A two-helix minibinder against protein-L-isoaspartate O-methyltransferase

The surface that this minibinder covered on protein-L-isoaspartate O-methyltransferase from Hyphomicrobiales had a small hydrophobic patch, flanked by a charged helix and by loops rich in acidic residues.

Target sequence: MRAMVDFAVHRRKMIDSQLRTNDVTDLVIIAAFGAVAREDFVAPDRRELAYIDVEQPVPGGATRRVMLTPTVFAKLVQLAEPLSTDRVLVVGSATGYEAAVLSKIAGSVVALESDPALAASASQRLASFGNVVPVTGPLPGGWPDGAPYDVILVAGAVEAGLETLKGQLALDGRLAVIEGVGGAASAVVYTRGDAEVSARFGFNAASKVLPGFEKPKAFVF

Starting binder, 66 residues: DLERKAAYDKMLKPIYLKHMAKFKKANEAAKKSGKITERQSLRAERRFKKALQERLARKREELLAQ

Predicted complex (target, then binder):
Amino acid sequence: MRAMVDFAVHRRKMIDSQLRTNDVTDLVIIAAFGAVAREDFVAPDRRELAYIDVEQPVPGGATRRVMLTPTVFAKLVQLAEPLSTDRVLVVGSATGYEAAVLSKIAGSVVALESDPALAASASQRLASFGNVVPVTGPLPGGWPDGAPYDVILVAGAVEAGLETLKGQLALDGRLAVIEGVGGAASAVVYTRGDAEVSARFGFNAASKVLPGFEKPKAFVF
Amino acid sequence: DLERKAAYDKMLKPIYLKHMAKFKKANEAAKKSGKITERQSLRAERRFKKALQERLARKREELLAQ
């Protein structure tokens, strides 16, 4: 490739032109997006397009996976209200990008991925992020060995199956997730209180449903 | 303008860090003295951070409107 792509310039433009214009105003979150080279987490043939506000395809898995758009991901993080001391679980870490960004904000990150090929490649990328622990297992099961979590961020959509993740929240912990499919889908935050887990609408968003969170398919004759 | 937005964030970041440092010091002292619990301390930090970020976001918008 001869065209010189200045990824740092593109990363700044993503922040200024896409994130800030879509209600991402938290300076800590903005700084985290500036500190992580998204081009290292996208497919090699899409590096020049790493910073456009689209879902990026994730190569190498058994099923088709995508990275969240930068705007949806940033707004999910902002919805979760992370602190620098928080223990975070990222569900469906895929390439590892979301875990890498959260590692710049929180105290520790567990990056859960169910696809062994994706988990292995993400672990290589995440090796330089000292507070990230990549783990492999079924996504709806979370990661009990690291529970409880102050923040659980689901890096995709779910149709069903959040109960185990809700059970792994610390008191006052937040689970940020896109619920539903298509035009009715929305980002929601669940917060664990003393007696129950409550839900709050965040913003309209849709993404690809993560493995294990699908509703059963109906028979079609 | 992209350059103006970045310049204002560079100006506001030290203000954010100064206020957060003052808050964290007072919050930790209150926790150590037993005036608040760890849970109360974490809730207070989330509330303070959110309020501070919202105030600085409004300031950035005011500066951009000039």

Every structure here, like every gain, loss or neutral effect, was estimated by computation rather than measured.

In the binder's first helix, L2 rested against target D16, D9 formed a salt bridge with target R20, and Y16 lay on target V28. In its second helix, R39 and R43 paired with target D172, R46 lay against target L83, and Q53 hydrogen-bonded to target D26. Each mutant was made from the running best, initially this design, and compared with it.

Mutant 1. A6E and K13Y, both in the first helix, were predicted to boost binding greatly. Binder K13 had only grazed target L27 and A31, whereas the tyrosine packed against both and against V28. Binder A6 had skimmed target D16, and E6 now leaned on target R12. An aromatic ring plausibly suited the hydrophobic patch, and an acid the arginine, though their contributions could not be separated. Both were carried forward.

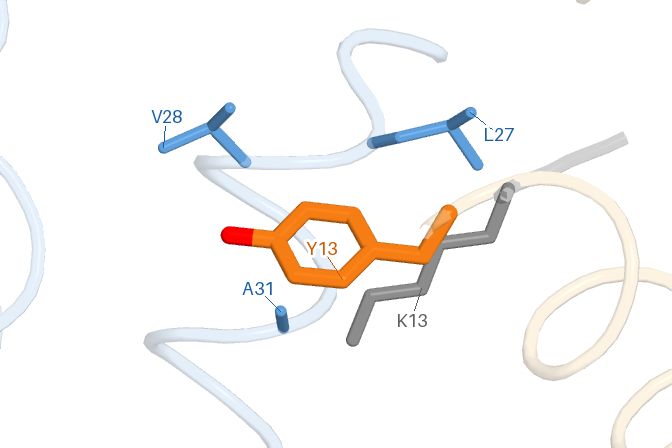
K13Y beside target L27, V28 and A31, with the old side chain in gray, the new one in orange and target residues in blue. Throughout, dashed lines are the polar contacts of just the one model drawn; some don't hold up in repeat predictions, and the text doesn't count them.

Mutant 2. K5S and D9N in the first helix, with R39E and Q53M in the second, were predicted to be strongly deleterious. The mutant could not be placed reliably on the target, leaving only the old contacts to reason from. Binder D9 had formed salt bridges with target R12 and R20, and binder R39 with target D172 and D194. Neutralizing one charge, reversing the other or removing the hydrogen bonds of binder Q53 could each have been costly.

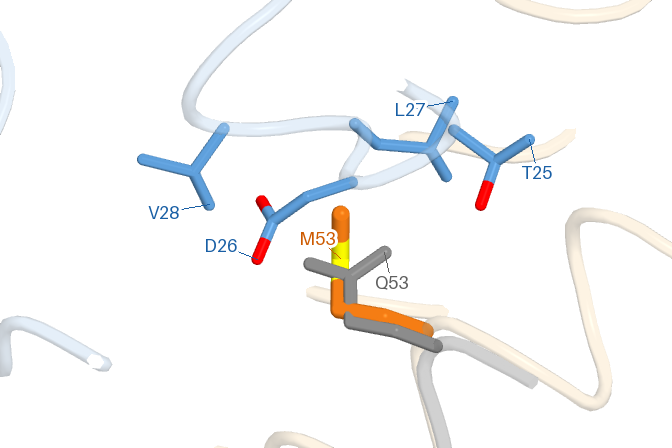
Q53M, overlaid on the earlier design's pose, with target T25, D26, L27 and V28.

Mutant 3. Q53K alone was predicted to diminish binding sharply, and no dependable bound arrangement emerged. The glutamine had hydrogen-bonded to target D26 and the backbone of target L27. Lysine might seem a natural partner for an aspartate, but it only donates hydrogen bonds, while an amide also accepts them. The site probably depended on the amide's reach and bonding pattern.

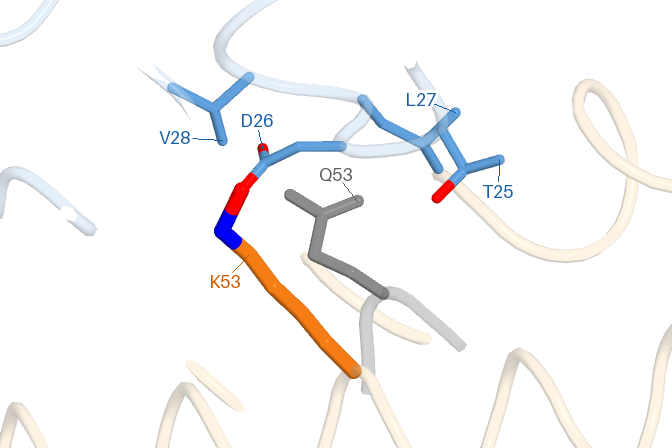
Q53K near target T25, D26, L27 and V28.

Mutant 4. R39K was predicted to be highly deleterious, leaving the binder's position uncertain. The arginine had packed against target D172 and bridged it and D194. Since lysine kept the positive charge, the likely loss was the broad guanidinium group, which can engage two carboxylates at once.

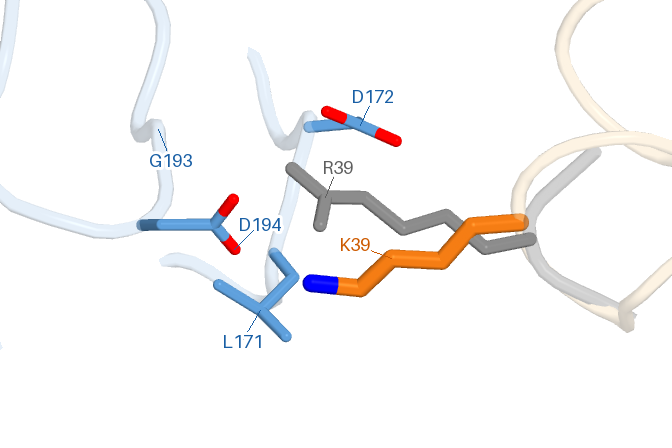
R39K, superimposed on the earlier design's pose, with target L171, D172 and D194.

Mutant 5. E6D and L12I in the first helix, with R46T and K50R in the second, were predicted to diminish binding greatly. No trustworthy complex was obtained. Binder E6 had rested on target R12, and binder R46 on target L83 and R174, so their shorter replacements may have fallen out of reach. Binder L12 and K50 had made only glancing contacts, but neither could be excluded as a cause.

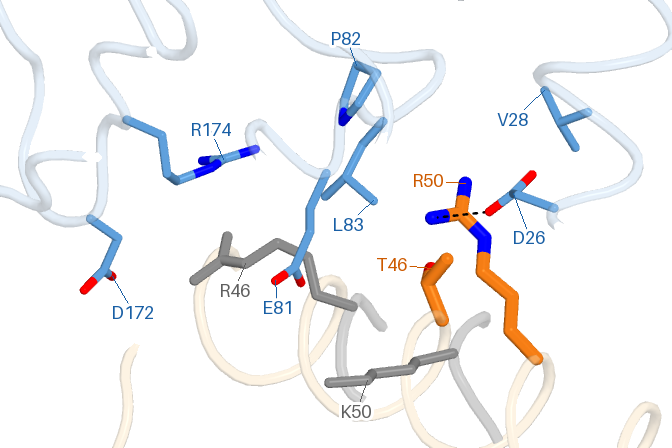
R46T and K50R with target residues including E81, L83, D172 and R174.

Mutant 6. Y13E, R46L, Q53K and R60Q together were predicted to be severely deleterious, with no convincing placement on the target. Q53K had done comparable damage alone, so little could be learned about the others. Still, Y13E exchanged the ring lying on target L27, V28 and A31 for a charge, probably a poor match for those nonpolar side chains.

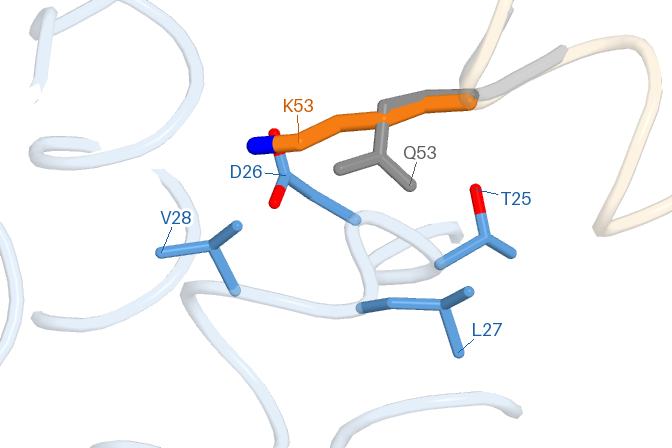
Q53K, laid over the earlier design's pose, with target T25, D26, L27 and V28.

Mutant 7. L2Q, L12W and Y16G in the first helix, with A57D in the second, were predicted to diminish binding steeply. How this mutant would sit remained unresolved. Binder L2 had nestled against target R12, K13 and D16, and a polar glutamine may have suited their carbon stems less well. Glycine also removed the side chain covering target V28 and could have loosened the helix. No single cause was isolated.

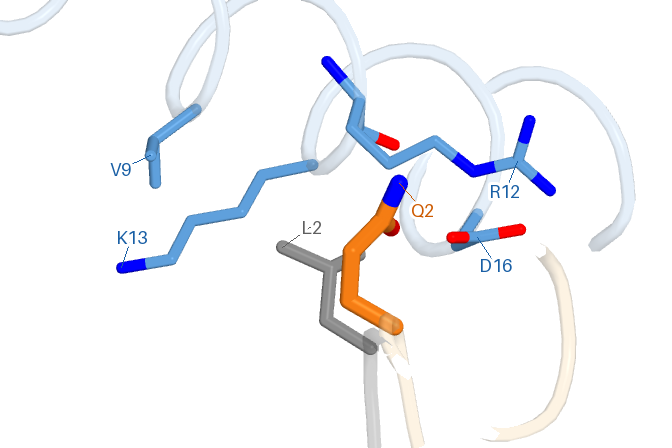
L2Q, overlaid on the earlier design's pose, with target V9, R12, K13 and D16.

Mutant 8. R43H and R46M, a turn apart in the second helix, were predicted to be strongly deleterious. Binder H43 packed against and hydrogen-bonded to target D172, replacing the arginine's salt bridge. Binder M46 still lay on target L83 and R174, without placing a positive charge beside the latter. That apparent relief did not rescue the mutant, perhaps because charge pairing with the acidic loop mattered more.

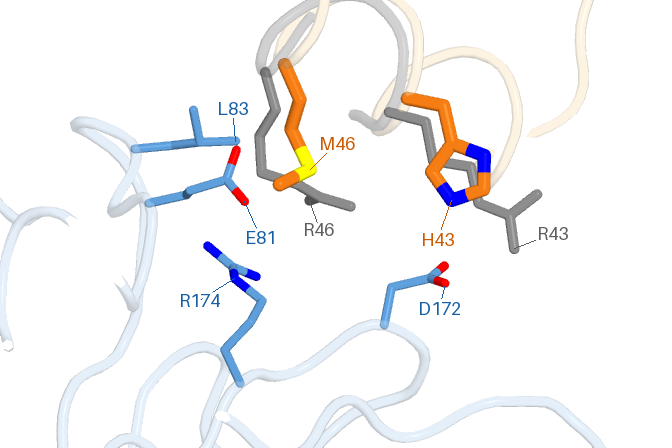
R46M and R43H beside target E81, L83, D172 and R174.

Mutant 9. L12I by itself was predicted to diminish binding. Both side chains only brushed target L27, but neighboring contacts changed: binder Y13 lost its packing against target V28, while binder Y16 gained contact with target L27. Isoleucine branches close to the backbone and favors helices less than leucine, so it may have altered how the first helix met the patch.

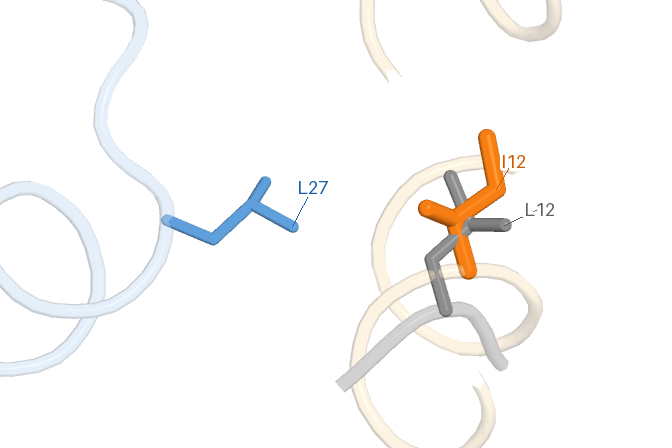
L12I next to target L27.

Mutant 10. P14A, in the first helix, was predicted to be beneficial. Neither residue made lasting contact with the target, and binder K5 lost its packing against target D16, so the contacts did not explain the gain. Proline interrupts helical hydrogen bonding, and alanine probably steadied the helix next to binder Y13. This mutant became the running best.

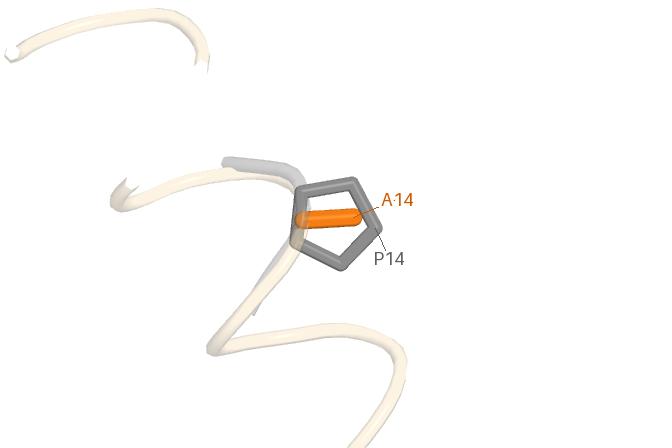
P14A, with no target residue near enough to be drawn.

Mutant 11. Y16L and A26K in the first helix, with S41A and L42K in the second, were predicted to boost binding. Binder L16 packed against target L27, where the tyrosine had lain on V28. Binder L42 had scarcely reached target L83, but K42 formed a salt bridge with target D150. Binder positions 26 and 41 had no persistent target contact before or after. The new charge pair and the repacked patch were both plausible contributors, and all four substitutions entered the running best.

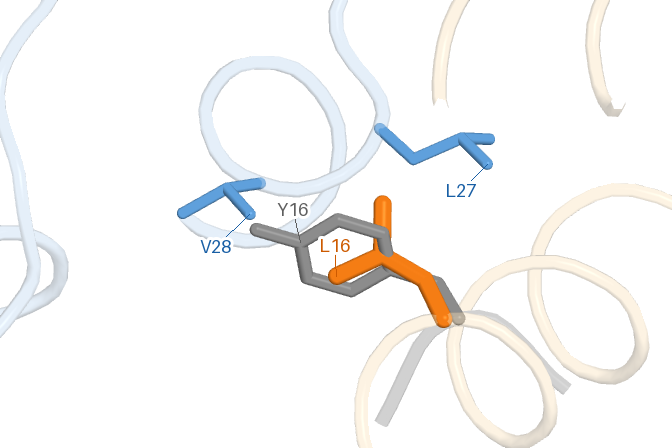
Y16L beside target L27 and V28.

Mutant 12. E6Q and Y13W were predicted to be deleterious. Binder Q6 stayed against target R12 and added a hydrogen bond, but gave up its negative charge. Binder W13 covered target L27, V28 and A31 as tyrosine had, while binder L12 lost its packing against target L27. Either weaker attraction to the arginine or crowding by the larger ring might have been responsible.

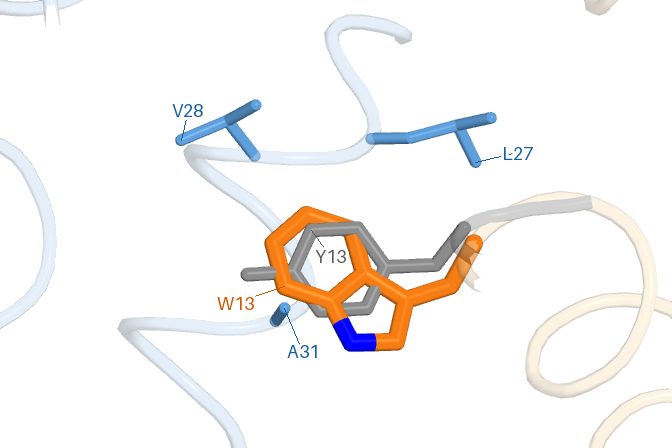
Y13W with target L27, V28 and A31.

Mutant 13. K5R, early in the first helix, was predicted to be neutral. The lysine had only skimmed target R12 and D16, whereas the arginine formed a salt bridge with D16. Surface salt bridges often barely repay the cost of shedding water, which may have applied here. The running best kept K5.

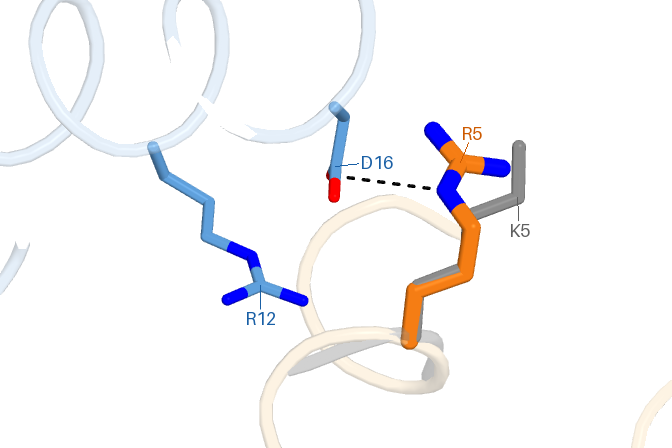
K5R near target R12 and D16.

Mutant 14. L16M in the first helix and R60H late in the second were predicted to diminish binding. Binder M16 reached target V28 as well as L27. Binder H60 remained against target R20 and removed a positive charge from the vicinity of target R12 and R20. Both changes looked helpful, so the contacts left this outcome unexplained.

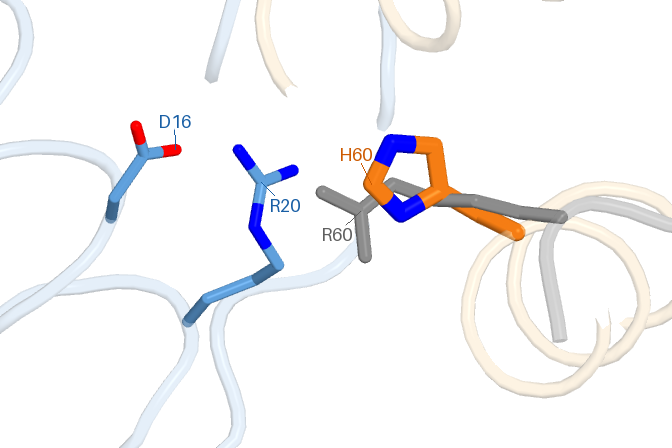
R60H beside target D16 and R20.

Mutant 15. R39Q and R46Y were predicted to be deleterious. Binder Q39 hydrogen-bonded to target D172 and the backbone of L171, but the salt bridges to target D172 and D194 were gone. Binder Y46 stayed on target L83 and traded contact with target R174 for packing and a hydrogen bond with E81. Neutral hydrogen bonds probably could not replace the lost charge pairs, consistent with the sensitivity of binder position 39 in mutant 4.

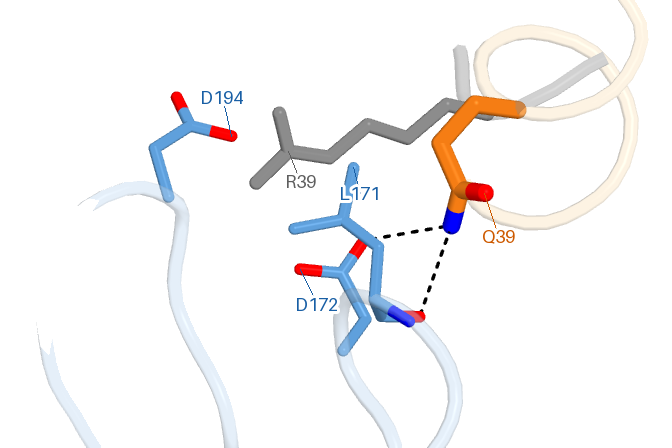
R39Q with target L171, D172 and D194.

Mutant 16. L2W and E6Q, near the binder's amino terminus, were predicted to diminish binding. The leucine had packed against target R12, K13 and D16, while the tryptophan found no stable contact, perhaps because of its bulk. Binder Q6 still rested on target R12. Both mutants containing E6Q fared worse, hinting that the charge mattered, although it was never tested alone.

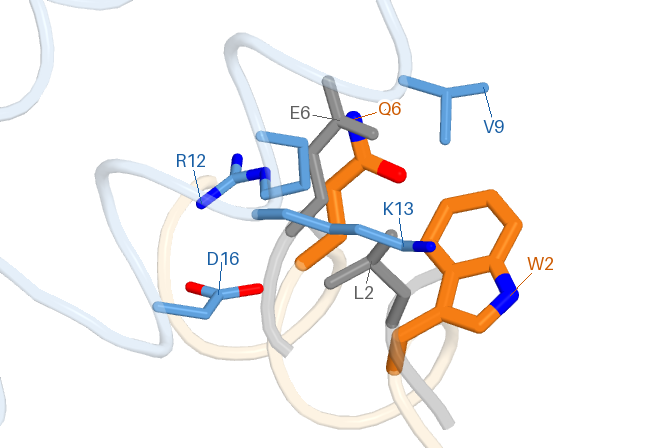
L2W and E6Q near target V9, R12, K13 and D16.

The best design overall was mutant 11, which carried A6E, K13Y, P14A, Y16L, A26K, S41A and L42K. Together these were predicted to boost binding greatly over the start, and the interface was modelled with confidence.

Final binder: DLERKEAYDKMLYAILLKHMAKFKKKNEAAKKSGKITERQAKRAERRFKKALQERLARKREELLAQ

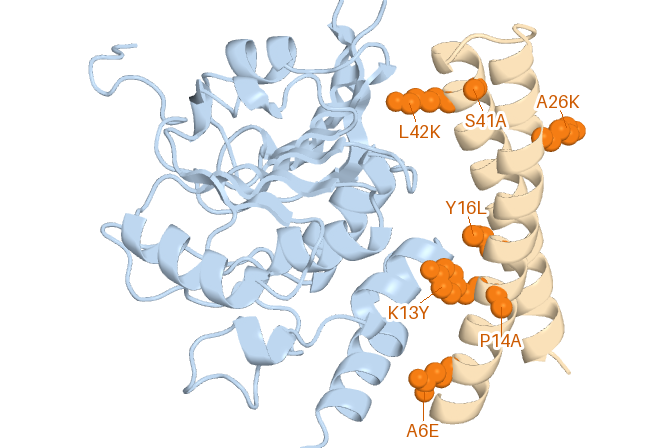
The whole final complex, with the target in pale blue, the binder in pale orange and side chains that differ from the start as orange spheres.

In the binder's first helix, the predictions favored nonpolar cover for target L27, V28 and A31, supplied by leucines at 12 and 16 and tyrosine at 13, with alanine rather than proline at 14. Against the target's charged helix, they favored a modestly sized leucine at binder position 2 and acids at 6 and 9, near target R12 and R20.

In the second helix, the clearest predicted preferences were arginine at 39, spanning target D172 and D194, and glutamine at 53, bonding to target D26 and the L27 backbone. The favored design also kept arginines at 43, 46 and 60 and offered lysine at 42 to target D150, though these were only varied in combinations. The predictions argued against lysine at binder position 39 or 53 and isoleucine at 12 and, less directly, against tryptophan at 2 or 13 or removing the positive charges that faced the target's acidic loops.